# A three-helix minibinder against ATP synthase subunit delta

The starting design was an 85-residue minibinder set against the delta subunit of the mitochondrial ATP synthase F(1) complex from Endopterygota. All the structures and binding effects described here were computed, not measured.

Target sequence: MSFVKNARLLAARGARLAQNRSYSDEMKLTFAAANKTFYDAAVVRQIDVPSFSGAFGILAKHVPTLAVLKPGVVQVTDNEGKLTKYFVSSGSVTVNEDSSVQVLAEEAHNVADIDVNEARQLLSKYQSELSSAASDKAKAEAAIAIEVAEALVKAAE

Starting design: SEERVRELFEEIEELFNEAFELYLEIERRFPENRNGPIILDNFDQFVYQYLETVARDQSEETLEMFRRAFQIFVRIFQRFIRDNQ

In silico complex, binder last:
């Protein structure tokens, strides 16, 4: 119903979540897709994200930041220096004052699990859909899908 | 421009209202899914950041970024619901 009332309601819930966190020298990552959680408040050393304003790295004590992710690879470095790569189709990154970080993706996969041949088939499918698209909406959707699929192939190669 | 800024606020409000309806549906239909609280809590914090930021910065660049982010949350909520039917 009312945007202002409902937005203030959720923002109050969000403010309480932020206030309940302890400040820490350690960076805690929560990284989830719509139906899968990869990290839940896990201590990590570094996170590298593919934002629309350019790729950037996040370390503990990073300034508060909000960024939108483009299709590409999120890279997580644990405290032992082990690096794990995740492809994201789109998402958001929130860096909080307390060194907590939330990465929420529409779709995400461990890069090690990607079948490059399936990714190439998916790209070809979307290229064909663009060629046969009859409406401006269908053309725009296909173009977005091509961008995501191209990034997926690149990540798997 | 002032006209584009007004348009962006209107678009963001529409996207928020759509996300809010989906948010309530997720709470109502899937209380047992443990991933639900994670994505909903993330949206709560995102909305808090949005209101804090736009109180001080209403530039087109900032509003464009938030419009994209709100659209992403709508798609995340839609996918959550589809995958749990």
């Amino acid at each position: 119903m009312s945007f202002v009332k409902n937005a203030r309601l959720l923002a109050a819930r969000g403010a309480r979540l932020a206030q309940n966190r302890s400040y820490s020298d350690e960076m805690k990552l929560t990284f989830a897709a719509a139906n899968k959680t990869f990290y839940d408040a896990a201590v990590v050393r570094q996170i590298d994200v593919p934002s629309f304003s350019g790729a950037f790295g996040i370390l503990a004590k990073h300034v508060p930041t909000l960024a939108v992710l483009k299709p590409g690879v999120v890279q997580v470095t644990d405290n032992e220096g082990k690096l794990t790569k995740y492809f994201v189709s789109s998402g958001s990154v929130t860096v909080n004052e307390d060194s907590s970080v939330q990465v929420l993706a529409e779709e995400a996969h461990n890069v090690a699990d990607i079948d490059v041949n399936e990714a190439r088939q998916l790209l070809s499918k979307y290229q064909s859909e663009l060629s046969s698209a009859a409406s401006d909406k269908a053309k725009a959707e296909a173009a977005i899908a091509i961008e995501v699929a191209e990034a997926l192939v690149k990540a798997a190669e | 421009s002032e006209e584009r800024v007004r348009e962006l606020f209107e678009e963001i409000e529409e996207l928020f209202n759509e996300a809010f309806e989906l948010y309530l549906e997720i709470e109502r239909r899937f209380p047992e899914n443990r991933n639900g609280p994670i994505i909903l809590d993330n949206f709560d914090q995102f909305v808090y950041q949005y209101l804090e930021t736009v109180a001080r910065d209403q530039s087109e660049e900032t509003l464009e970024m938030f419009r994209r982010a709100f659209q992403i949350f709508v798609r995340i909520f839609q996918r959550f619901i589809r995958d749990n039917q």

The binder's first helix lay along the target's N-terminal helix, from Phe3 to Arg13. Its third helix covered the target's strands and loops around Ala34, Leu66 and Leu104, and its second bridged the two surfaces. Each variant was built on the best design so far, initially this one.

## The target's helix and the Ala34 loop

E13W replaced a helix 1 glutamate that rested against the target's Phe3. With this mutation applied, binding was predicted to weaken sharply, and it was dropped. The model found no reliable placement for the variant, so contacts could not explain the loss, though tryptophan may have been too bulky.

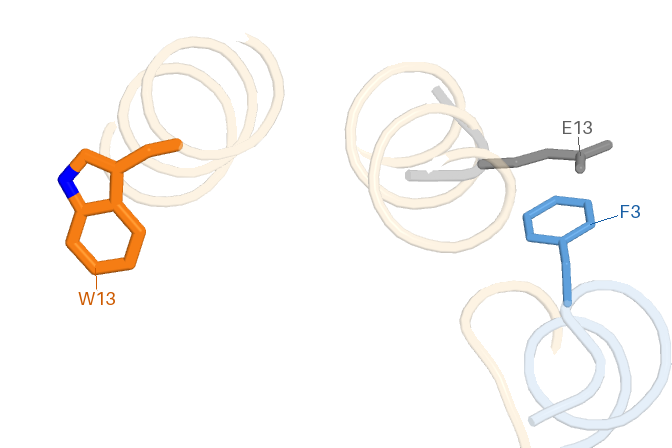
E13W beside target Phe3, overlaid on the earlier design's pose, with the old side chain gray, the new one orange and target residues blue. Throughout, dashed lines are the polar contacts of just the one model drawn; only those that persist from model to model count as bonds in the text.

D83Y changed a helix 3 aspartate that hydrogen-bonded to the target's Asn35. The variant showed about the same predicted binding and was not kept. Tyrosine gave up the hydrogen bond and leaned on target Ala34 and Asn35, perhaps an even trade.

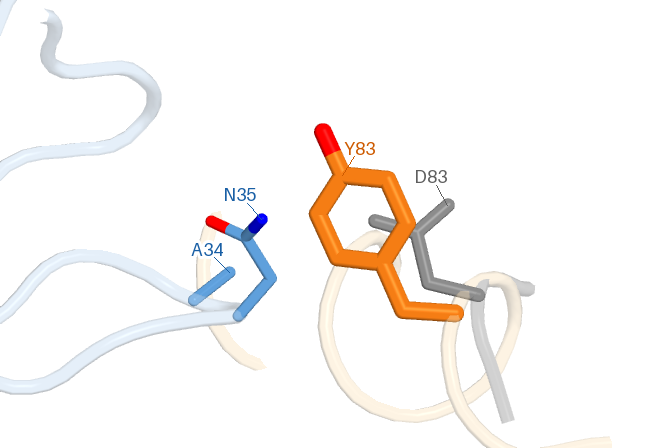
D83Y with target Ala34 and Asn35.

V47W and R75Y came together. Binder Val47 sat among the target's Ala7, Leu10 and Ala11, while binder Arg75 touched target Glu106. In the model, this binder underperformed the best design so far, and both mutations were discarded.

Tyr75 still touched Glu106. Trp47 added target Phe3 and a hydrogen bond to the Ala7 backbone, but three other helix 2 residues each lost a contact with the target helix. The large ring may have nudged the helices apart, though removing a positive charge near Glu106 could also have hurt.

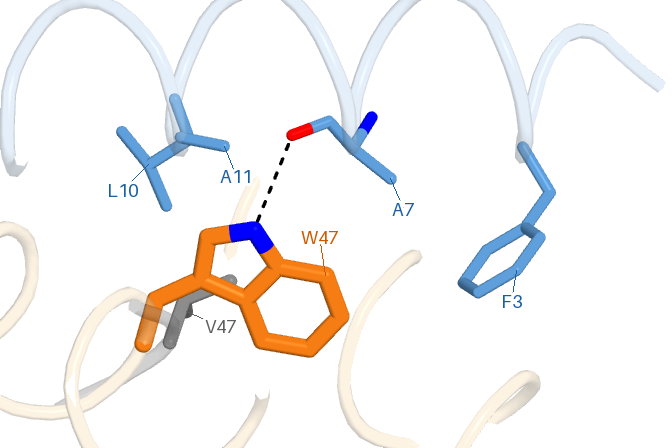
V47W among target Phe3, Ala7, Leu10 and Ala11.

## The patch around target Leu104

I39A shortened a helix 2 isoleucine that lay against the target's Leu104. Once it was in the sequence, predicted affinity was lower, so isoleucine stayed. Alanine made no lasting target contact, and binder Asn35 lost its hydrogen bonds to the backbone of target Ala33 and Ala34. The larger side chain probably helped seat this region.

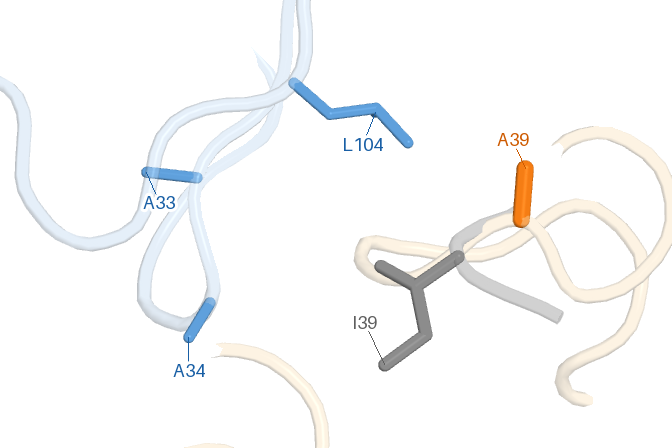
I39A near target Ala33, Ala34 and Leu104.

I39V took just one carbon from the same isoleucine. In the model, it left the binder no better or worse at binding, and it was set aside. Valine reached both Leu104 and Ala34 on the target, suggesting that a smaller branched side chain was enough.

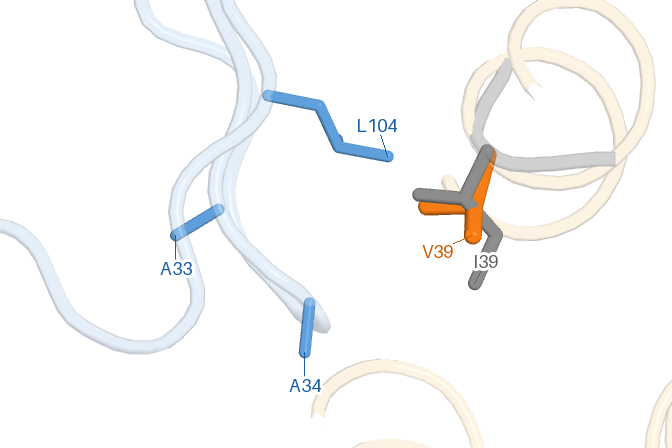
I39V near target Ala33, Ala34 and Leu104.

I76V made the same trim in helix 3, where isoleucine met the target's Ala34, Leu104, Ala105 and Glu106. Following this mutation, the target was predicted to be bound better, and the variant became the best design so far. Valine kept all those partners except Ala105, and binder Asn35 gained a hydrogen bond to the backbone of target Thr37. Less bulk may have let the surfaces settle together.

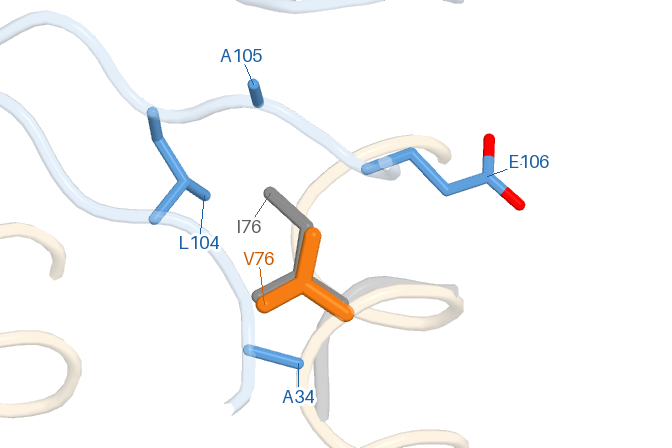
I76V against target Ala34, Leu104, Ala105 and Glu106.

Y23I and V76R changed that new valine along with a helix 1 tyrosine, which touched target Leu10 and hydrogen-bonded to target Arg13. With both applied, binding was expected to weaken greatly, and neither was retained. No dependable bound structure emerged. A long, charged arginine would plausibly fit poorly beside target Leu104, but the lost tyrosine could also have mattered.

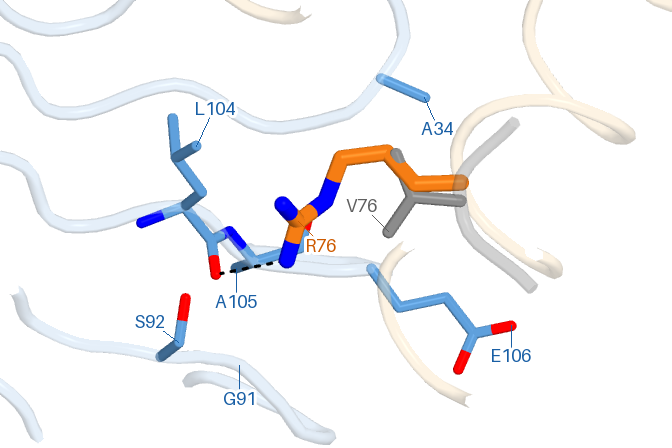
V76R with target residues including Ala34, Leu104 and Glu106.

I39V returned alongside R79G, altering the isoleucine on target Leu104 and a helix 3 arginine on target Ala34. This variant showed much poorer predicted binding and was dropped. Both new residues only grazed their partners, and binder Asn35 lost its bond to the target's Thr37 backbone. Glycine, which tends to destabilize helices, was the likelier cause, although I39V had been tolerated alone only before position 76 was shortened.

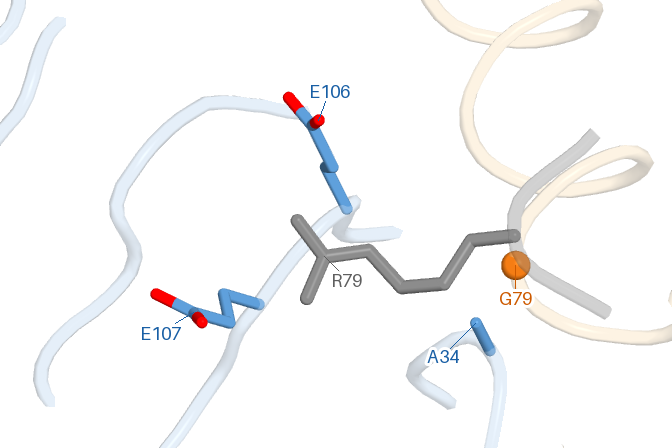
R79G near target Ala34, Glu106 and Glu107.

## Where helix 2 meets the strands and loops

E52R reversed the charge of a binder glutamate with no consistent target contact. The resulting binder roughly matched the best design so far in predicted binding and was not adopted. Arginine formed a salt bridge with target Glu97, but contacts with target Thr94 and Arg8 were lost elsewhere, possibly offsetting it.

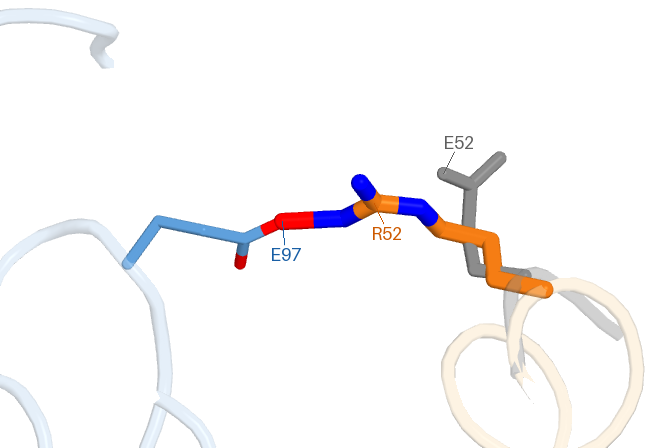
E52R with target Glu97.

N35H replaced the binder's Asn35, which hydrogen-bonded to the backbone of target Ala33, Ala34 and Thr37. With histidine in the sequence, computed affinity was essentially unchanged, so asparagine remained. Histidine bonded to the target backbone from Ala33 through Lys36, apparently substituting one polar network for another.

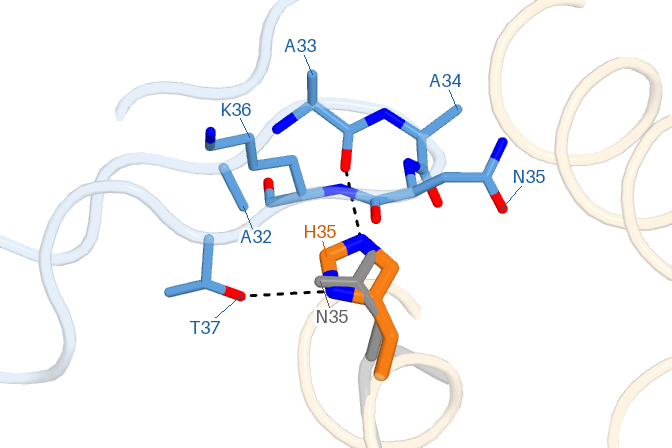
N35H along target residues Ala32 to Thr37.

Y50F was then paired with E52R. Binder Tyr50 only brushed target Phe3, and binder Glu52 still had no regular partner. In the model, the pair appeared to improve binding, and both were carried forward.

Arg52 again bridged to target Glu97, while Phe50 lightly touched target Phe3 and Leu66. Binder Gln49 and Met65 gained contacts with target Leu66 and Val68, respectively. Since E52R alone had made little difference, removing the tyrosine hydroxyl probably helped in these nonpolar surroundings, either independently or together with the salt bridge.

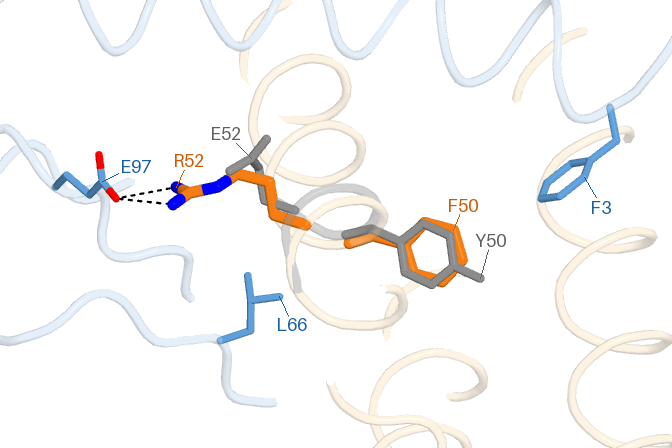
Y50F and E52R with target Phe3, Leu66 and Glu97.

N42Y and F43Y placed tyrosines where the binder touched target Gln102 and Leu10, respectively. Following these mutations, the target was predicted to be bound less well, and the pair was discarded. Tyr43 stayed on Leu10, and Tyr42 hydrogen-bonded to target Ser92, Thr94 and Gln102, but binder Gln45 lost its hold on target Asn96 and Gln102. That rearrangement, or the cost of burying hydroxyls, may have outweighed the new bonds. Neither mutation was tested alone.

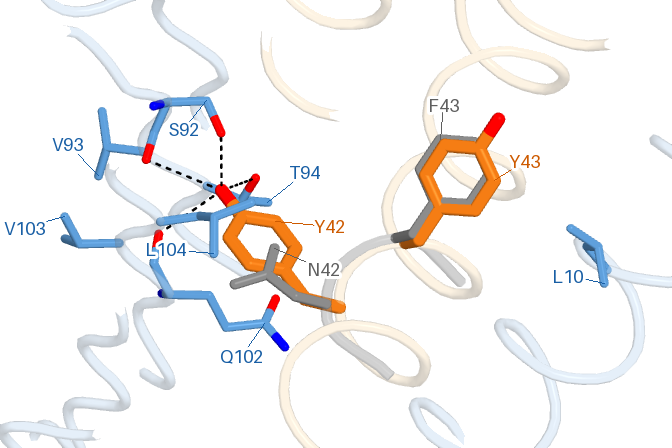
N42Y and F43Y with target residues including Leu10, Ser92, Thr94 and Gln102.

## Target Leu66 and the polar edges

F66I exchanged a helix 3 phenylalanine resting on the target's Leu66 for isoleucine. With it applied, binding was predicted to strengthen, making this the best design so far. Isoleucine only skimmed Leu66 and no contacts were gained, so the contacts did not explain the improvement.

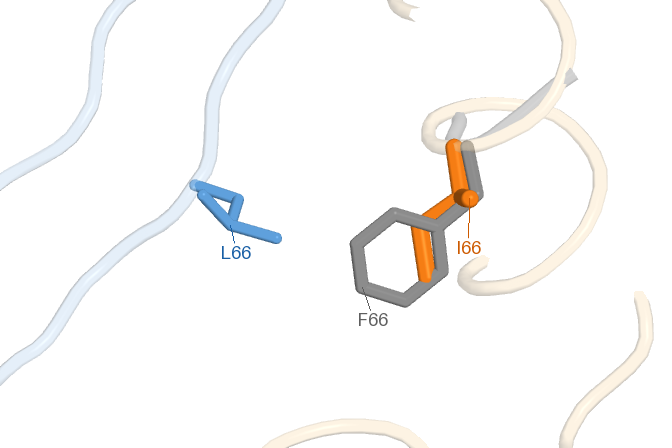
F66I beside target Leu66.

N35Y revisited the binder asparagine that bonded to the backbone of target Ala33, Ala34 and Thr37. The variant showed about the same modelled binding and was not kept. Tyrosine touched only the target's Asn35 and made none of those bonds, suggesting that the network was dispensable.

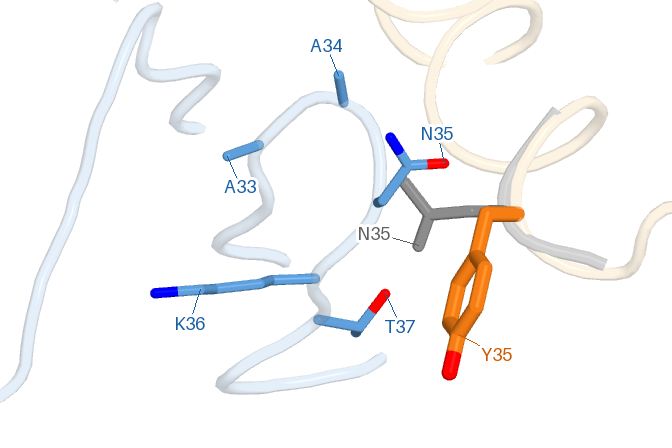
N35Y along target residues Ala33 to Thr37.

D44K reversed the charge of a helix 2 aspartate lying against target Arg13. This binder was predicted to bind about as well as the best design so far, so aspartate stayed. Lysine stretched across target Leu10, Arg13 and Leu17, while Arg13 lost its hydrogen bond to binder Tyr23 and its salt bridge to binder Glu27. Added packing may have balanced those losses.

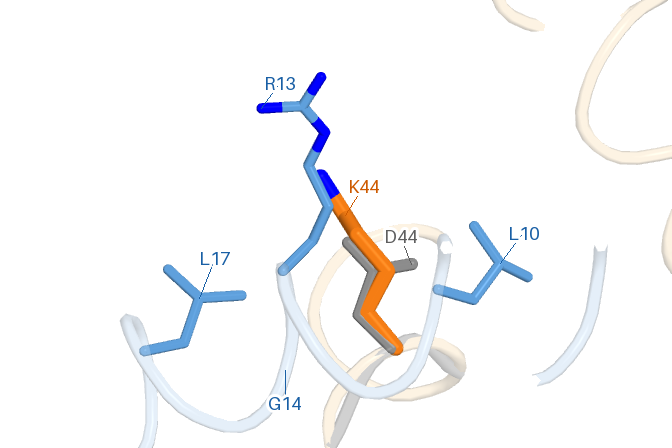
D44K with target Leu10, Arg13, Gly14 and Leu17.

## The interface as a whole

The best design overall carried Y50F, E52R, F66I and I76V, and was predicted to bind far better than the start.

Final design: SEERVRELFEEIEELFNEAFELYLEIERRFPENRNGPIILDNFDQFVYQFLRTVARDQSEETLEMIRRAFQIFVRVFQRFIRDNQ

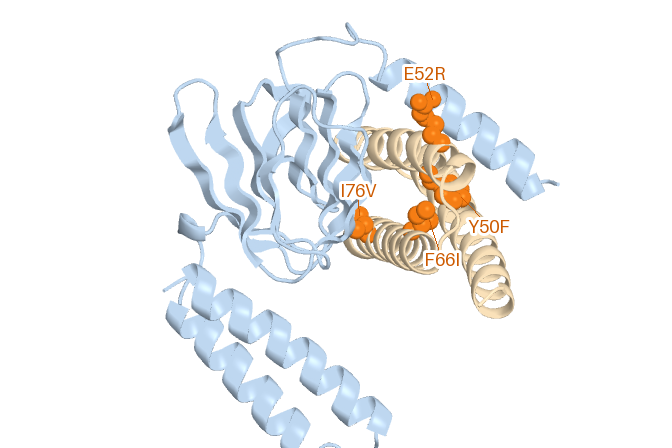
The final complex, with the target pale blue, the binder pale orange and side chains that differ from the start as orange spheres.

The predictions favored a binder covering two largely nonpolar surfaces. Binder Phe16, Phe20, Phe43, Val47 and Tyr48 lined the target helix. On the strands, binder Phe46 and Met65 covered target Leu66, while Ile39, Phe73 and Val76 gathered around target Leu104.

The preferred binder side chains were mostly modest and hydrophobic: isoleucine or valine at 39, valine at 76 and isoleucine at 66. Phenylalanine at 50 was favored in combination with arginine at 52, facing target Glu97. Binder positions 35, 44 and 83 tolerated the substitutions tried.

The predictions argued against tryptophan at 13 and alanine at 39, and against the pairs V47W with R75Y, Y23I with V76R, I39V with R79G, and N42Y with F43Y. Extra contacts alone were a poor guide, and the computed gains mostly accompanied small adjustments in fit.